The starting design was a 74-residue minibinder with three helices, set against the EIIA component of the ascorbate-specific PTS system from Eubacteriales.

Target sequence: MITDFLNEKTIQLKVKAVDREDAIRKAAACLVEEKKIKQDYIEQMIEALHKFGPYIVVIPGIALAHAEAGSTVMEECMSMMTLKEPIAFGHESNDPVSVVIVIASNTKDKHLEVLMDMSKLLMKKEFIQLLNESEDVNEILNYFKIEEEKK

Starting binder sequence: MSEEEKRRNLFLLVPFAIVQDAVAENGGDKSEDELYEEVKNEFKKFFDLVRDDEELFEYILKHIRRMIRQVRGQ

Predicted structure:
Amino acid sequence: MITDFLNEKTIQLKVKAVDREDAIRKAAACLVEEKKIKQDYIEQMIEALHKFGPYIVVIPGIALAHAEAGSTVMEECMSMMTLKEPIAFGHESNDPVSVVIVIASNTKDKHLEVLMDMSKLLMKKEFIQLLNESEDVNEILNYFKIEEEKK
Amino acid sequence: MSEEEKRRNLFLLVPFAIVQDAVAENGGDKSEDELYEEVKNEFKKFFDLVRDDEELFEYILKHIRRMIRQVRGQ
């Protein structure tokens, strides 16, 4: 499942970004390049952040960037980016952010399923530690492969 | 952050996404009570994922109305 969406093109490690909007744009840019989402989806994520606040910063250091499922998403996809320097998203308790995960789905049921699946992984302490420490995309890909084999 | 707070935060994302969808489709024509029932029923599809945590389920239900008001801008 997650290994179907994440690869060397959709995982970026230790990226520099200047603010939360730049971080979201950089995290999602690979999905636009792969024609999996339209630029409008990135703008929708940023608009939701401005309207609702930093609700996407779900645990200390980690943002699950997403917007409403719909026609701006061409196919279900995901990207993951870790930041070289953490960035303030404005969350009272969970700032600063060092990991941005983008989730995009073109149907509501799949969108909710992917959000729930990622939330379950984020409950795992070893996964959080891997995201914060890794400098090797293959470590992250191998972790997902092992987790999917346990199913 | 405590493990319970982490769990609460993570599992509020799904109902929030459900509220966003419901308001986008029907928000202007439906009351808060009607939207609440739709969101609750949709969220119940995912309850089996947290079925052993009745306190978390009740916590989520208490927050659905606030989420509806937040998404509608009220």

The binder's first helix supplied most of the interface. Its Leu10 lay against target Val58, Ile59, Ser119, Leu122 and Met123, while its Val14 and Ile18 met target Met116 and Leu112, respectively. Farther along, binder Asp21 and Glu25 faced target Lys108. The second helix and an adjoining loop added hydrophobic contacts, and the third helix reached target Phe52.

All structures and binding changes described here came from a computational model of the interface, not from measurement. Each mutant was built from, and compared with, the best design up to that point, called the reference.

## Mutant 1

Predicted affinity rose with Lys6Asn, Asn9Lys and Asp21Tyr. Asp21 had sat near the like charge of target Glu68. Tyrosine packed against target Glu68 and Lys108 and hydrogen-bonded to His111 and the Ala69 backbone. Asn6 gave up the lysine's hydrogen bond to the target Leu122 backbone, and Lys9 found no lasting partner. The tyrosine was the likeliest source of the gain, though it was not tested alone. This mutant became the reference.

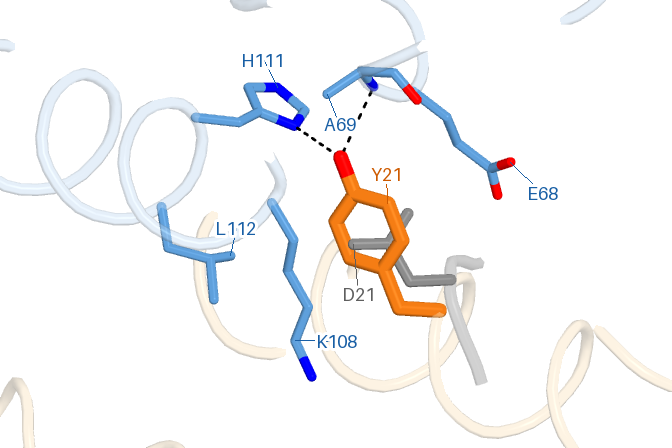
Asp21Tyr is shown near target Glu68, Ala69, Lys108 and His111, with the old side chain gray, the new one orange and target residues blue. Dashes in these pictures mark polar contacts in a single prediction; a bond that most other predictions lack is treated as absent in the text.

## Mutant 2

Phe11Ala with Phe46Met was expected to strengthen the complex. Ala11 lost the ring's contacts with target Met116 and Met123, while Met46, in the second helix, kept target Leu112 but lost Met116. Binder Lys9 now hydrogen-bonded to target Asn94. Removing bulk may have let the binder settle better, although the contacts offered no clear explanation. Both mutations were kept.

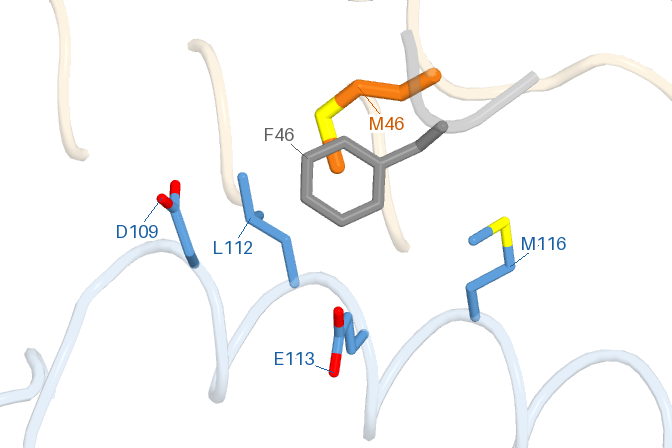
Phe46Met is shown with target Leu112 and Met116.

## Mutant 3

Lys9Gln left the binder holding the target more tightly in the model. Glutamine preserved the hydrogen bond to target Asn94 but no longer rested on Ile59. Elsewhere, binder Leu13 regained target Val58, and binder Glu25 formed a salt bridge with target Lys108. A neutral amide apparently suited this polar loop contact better than a charged amine. Gln9 joined the reference.

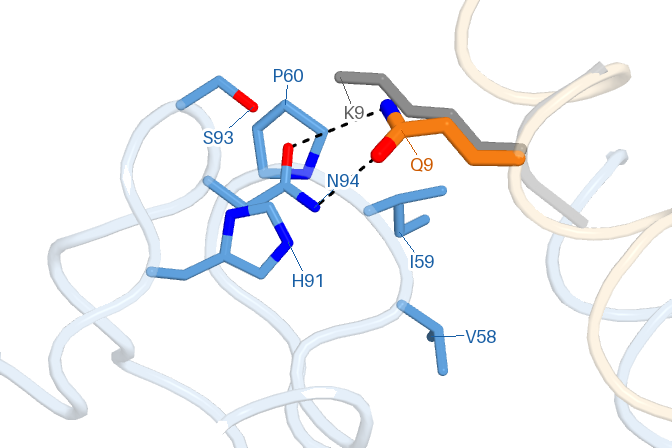
Lys9Gln is shown with target Ile59 and Asn94.

## Mutant 4

With Tyr21Glu and Leu49Gly, the complex was predicted to form less readily. Glu21 made a salt bridge with target Lys108 but lost both of the tyrosine's hydrogen bonds and most of its packing. Gly49, in a binder loop, had no side chain to cover target Met116. Either loss could have contributed, and the reference stood.

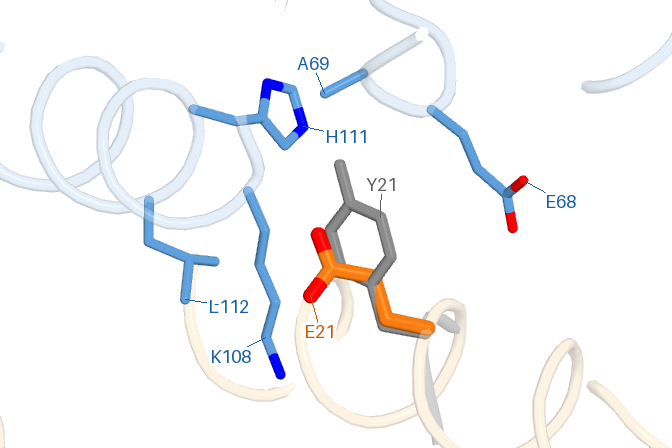
Tyr21Glu is shown with target Glu68, Lys108 and His111.

## Mutant 5

In the presence of Asn6Asp, Tyr21Phe and Leu49Gln, modelled binding appeared greatly diminished. Asp6 still touched target Ile59. Phe21 retained much of the ring's packing but, lacking a hydroxyl, made neither hydrogen bond. Gln49 left target Met116 and only grazed Lys120. The result was consistent with a role for the hydroxyl, without isolating it. None of the mutations was kept.

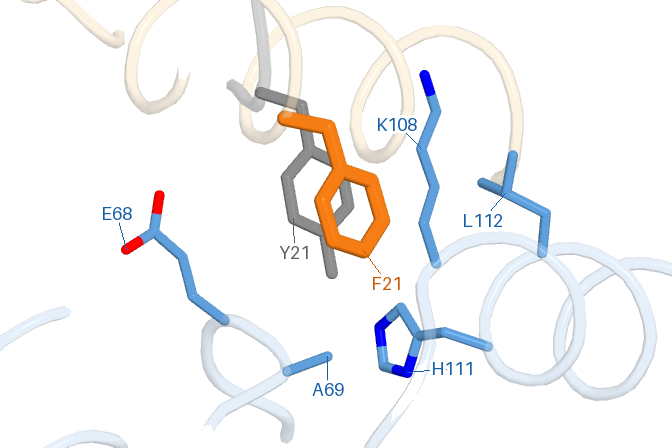
Tyr21Phe is shown with target Ala69, Lys108 and His111.

## Mutant 6

Predicted affinity fell sharply with Leu10Lys and Glu42Val. The model could not place this binder reliably, so its new contacts were unknown. Leu10 had occupied a largely hydrophobic patch, where burying a charge would probably be costly. Valine, in the second helix, also could not reproduce the salt bridge from Glu42 to target Lys108. The reference was retained.

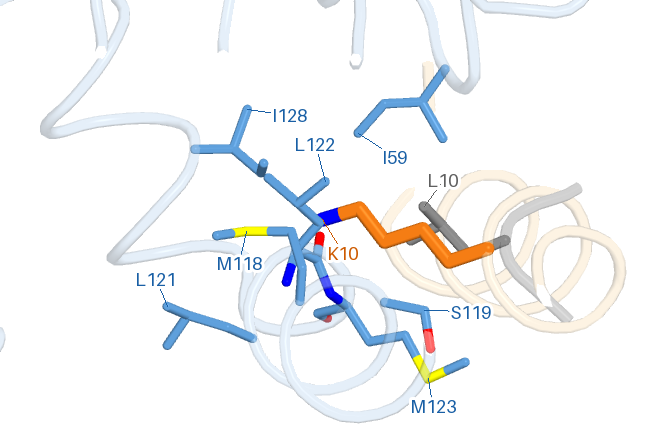
Leu10Lys is laid onto the earlier design's pose, near target Ile59, Leu122 and Met123.

## Mutant 7

Tyr21Glu alone was expected to weaken the complex. Glutamate touched only target Lys108, abandoning the tyrosine's contacts with Glu68, Ala69, His111 and Leu112. Binder Gln20 gained a hydrogen bond to target Tyr55, but binder Glu42 lost its salt bridge. This single substitution suggested that the site favored a hydrogen-bonding ring over an acid, despite the nearby lysine. Tyr21 stayed.

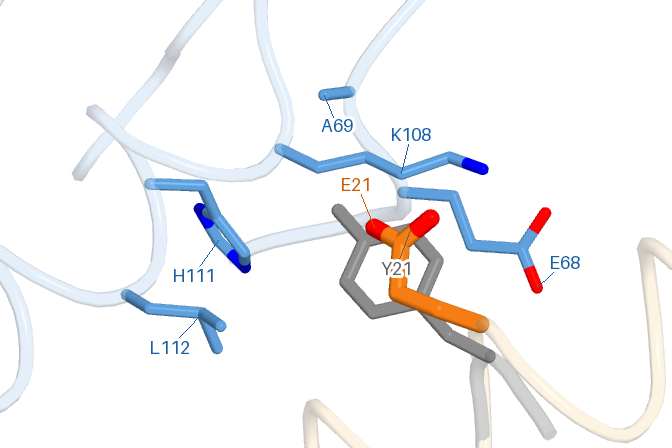
Tyr21Glu is shown with target Ala69, Lys108, His111 and Leu112.

## Mutant 8

Gln70Tyr left the binder holding the target about as tightly, according to the prediction. The glutamine, in the third helix, had only brushed target Phe52, whereas tyrosine packed against it and hydrogen-bonded to its backbone. Binder Glu3 lost its salt bridge to target Lys125, however, and binder Leu13 lost target Val58, perhaps offsetting the gain. The mutation was not adopted.

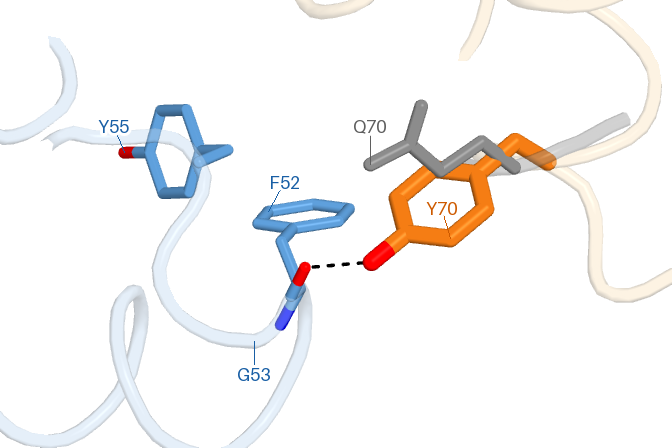
Gln70Tyr is shown with target Phe52 and Tyr55.

## Mutant 9

With Phe43Leu, the complex was predicted to form about as readily. Phe43, in the second helix, had scarcely reached target Met116, and leucine made no persistent contact. There was apparently little to lose here, and the reference was unchanged.

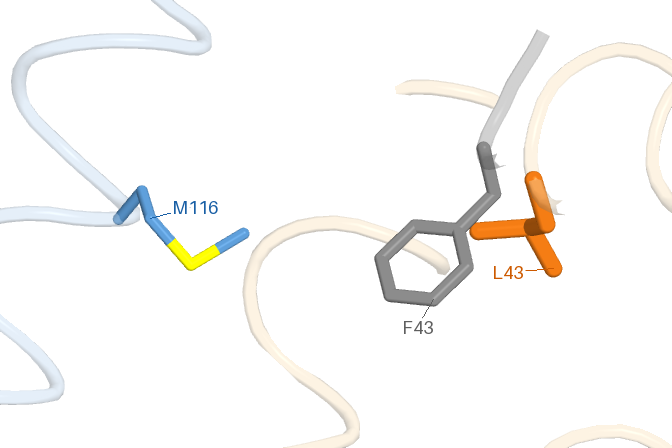
Phe43Leu is shown with target Met116.

## Mutant 10

In the presence of Ala11Met and Val50Pro, computed binding appeared diminished. Methionine packed on target Met123, which alanine had only skimmed. Neither valine nor proline at loop position 50 engaged the target. The contacts did not explain the decline, although proline might have strained the loop. Both mutations were dropped.

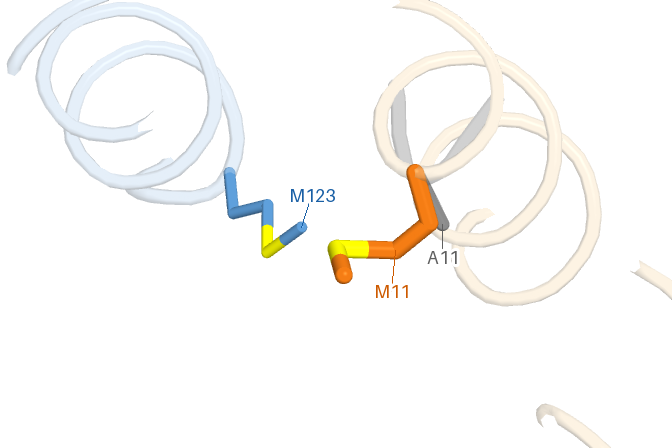
Ala11Met is shown with target Met123.

## Mutant 11

Predicted affinity went down with Val14Leu. Valine had fitted against target Leu115 and Met116, and leucine exchanged Leu115 for Leu112. Binder Leu10 also lost target Ser119, and binder Val71 lost target Phe52. The longer side chain probably disturbed the seating of the helix, so that even a conservative substitution carried a cost. Val14 remained.

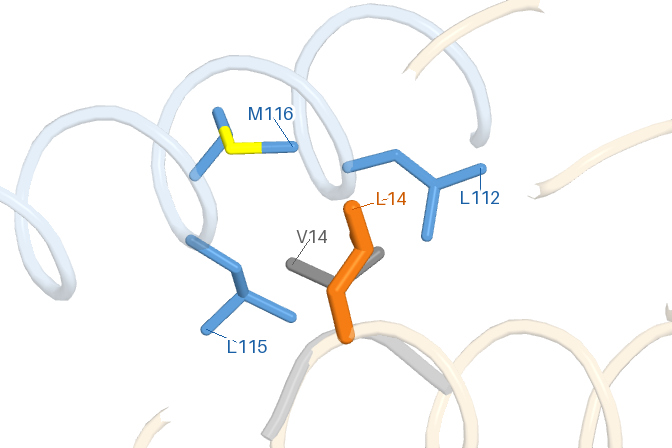
Val14Leu is shown with target Leu112, Leu115 and Met116.

## Mutant 12

Ala11Asn with Val50Ala was expected to weaken the complex. Asn11, like alanine, made only glancing contact with target Met123, and position 50 remained out of contact. The salt bridge between binder Glu25 and target Lys108 disappeared, but nothing tied that loss to one mutation. The reference stood.

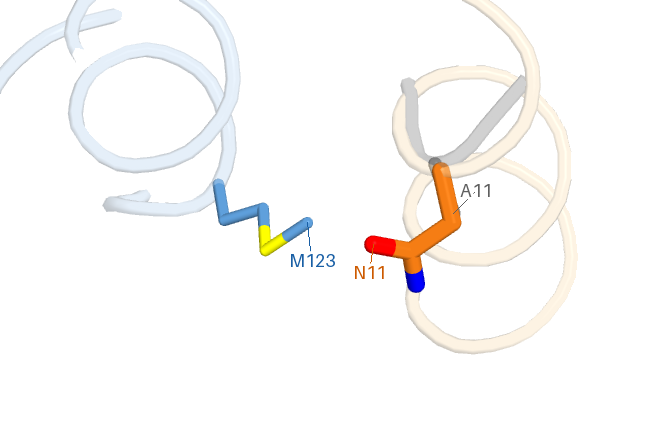
Ala11Asn is shown with target Met123.

## Mutant 13

Asn6Lys with Leu13Phe left the binder holding the target far less tightly in the model, and no dependable binding arrangement emerged. Asn6 had rested on target Ile59, and Leu13 on target Val58, Leu64 and Ser119. Because the starting design had accommodated Lys6, crowding by the new ring seemed the likelier cause. Neither mutation was kept.

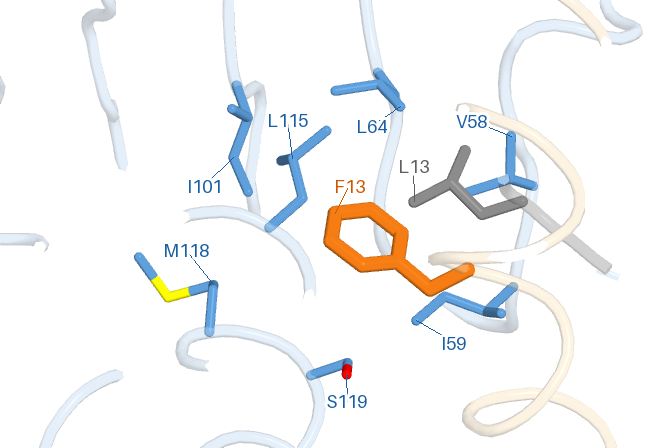
Leu13Phe is shown with target Val58, Leu64 and Ser119.

## Mutant 14

With Leu13Thr and Ala24Lys, the complex was predicted to form more readily. The smaller Thr13 touched target Val58, Leu64, Leu115 and Ser119 only lightly. Lys24 reached target Glu68, which alanine had merely grazed, and formed a salt bridge. Binder Gln20 also hydrogen-bonded to target Tyr55. Charge pairing, a roomier fit or both may have helped. This mutant became the reference.

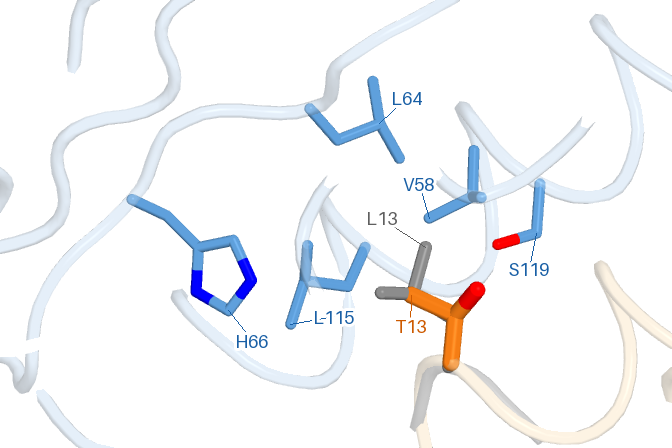
Leu13Thr is shown with target Val58, Leu64, Leu115 and Ser119.

## Mutant 15

In the presence of Glu3Leu, modelled binding appeared essentially unaffected. Leucine lay against target Lys125, which glutamate had only brushed, while binder Glu42 came near the like charge of target Asp109. Extra packing at this end of the first helix seemed to matter little, and Glu3 was retained.

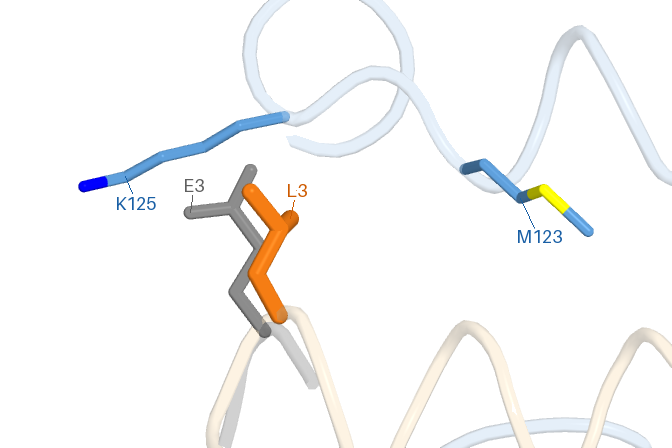
Glu3Leu is shown with target Met123 and Lys125.

## Mutant 16

Predicted affinity dropped steeply with Thr13Phe, Ile18Thr and Tyr21Glu. Phe13 packed against target Val58, Leu64, His66 and Leu115, and Thr18 kept target Leu112. Glu21 held the hydrogen bond to the target Ala69 backbone but lost His111 and Leu112. Binder Lys24 also lost its salt bridge, possibly because the new acid competed with target Glu68. The three effects could not be separated, and the reference stood.

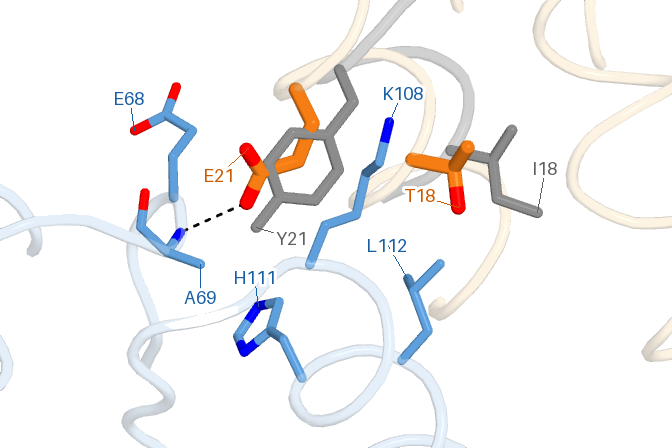
Tyr21Glu and Ile18Thr are shown with target Glu68, Lys108, His111 and Leu112.

## Mutant 17

Ala11Phe, Tyr21Glu and Met46Leu together were expected to weaken the complex greatly. Phe11 spread across target Met116, Lys120 and Met123, and Leu46 preserved the contact with target Leu112. Glu21 again lost target His111 and Leu112. The added packing at position 11 evidently did not compensate, and may itself have crowded the interface. None of these mutations was adopted.

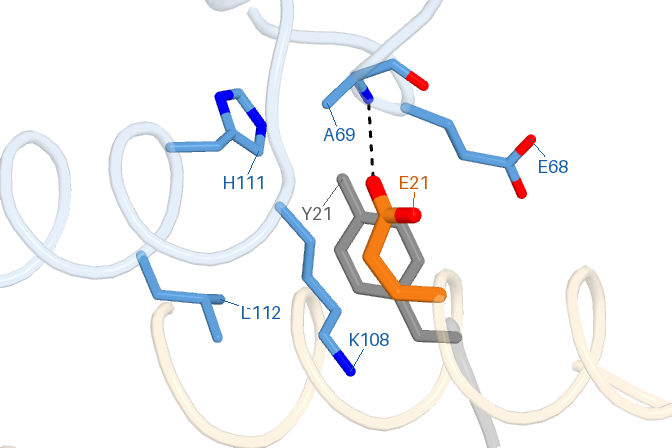
Tyr21Glu is shown with target Glu68, Ala69, His111 and Leu112.

## Mutant 18

Thr13Phe with Leu49Gly left the binder holding the target far less tightly, by prediction. The ring again pressed against target Val58, Leu64, His66 and Leu115, while glycine surrendered the leucine's contacts with target Met116, Lys120 and Met123. Crowding at one site and lost hydrophobic cover at the other were both plausible causes. The reference was retained.

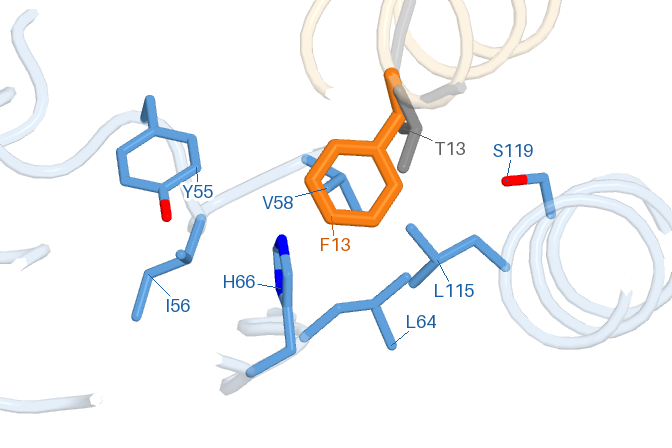
Thr13Phe is shown with target Val58, Leu64, His66 and Leu115.

## The resulting design

Mutant 14 was the best design overall, with far stronger predicted binding than the start and a confidently modelled interface. It differed from the starting binder by Lys6Asn, Asn9Gln, Phe11Ala, Leu13Thr, Asp21Tyr, Ala24Lys and Phe46Met.

Final binder sequence: MSEEENRRQLALTVPFAIVQYAVKENGGDKSEDELYEEVKNEFKKMFDLVRDDEELFEYILKHIRRMIRQVRGQ

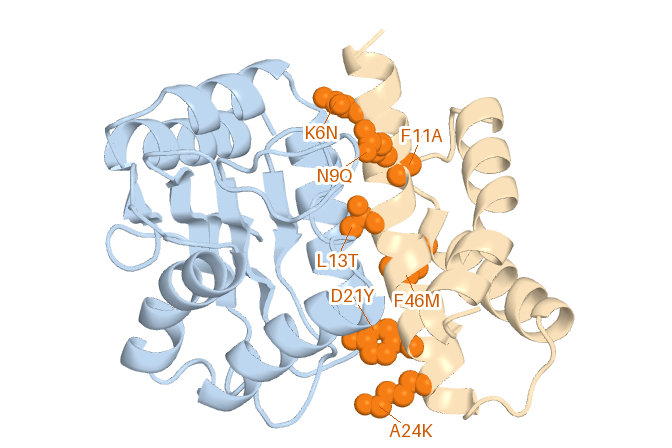
The whole final complex is shown with the target pale blue, the binder pale orange and side chains that differ from the start as orange spheres.

## What the target favored

The predictions favored a binder helix presenting aliphatic side chains to the target's hydrophobic surface: Leu10 against Val58, Ile59, Leu122 and Met123, a compact Val14 against Leu115 and Met116, and Ile18 against Leu112. Binder Met46 and Leu49 extended this cover.

Around that core, they favored matched polar partners. Binder Tyr21 combined ring packing with hydrogen bonds to target His111 and the Ala69 backbone, and binder Gln9 offered a neutral amide to target Asn94. Binder Gln20 met target Tyr55, binder Lys24 paired with target Glu68, and binder Glu25 and Glu42 paired with target Lys108.

The clearest things to avoid, each tested alone, were glutamate at binder position 21 and leucine at 14. Combined mutations also argued, less firmly, against a charge at 10, anything larger than alanine at 11, phenylalanine at 13 and the loss of leucine at 49. The substitutions tried at 3, 43 and 70 made little predicted difference. Overall, the model favored side chains that suited their sites in size and polarity, and extra contact alone did not guarantee a gain.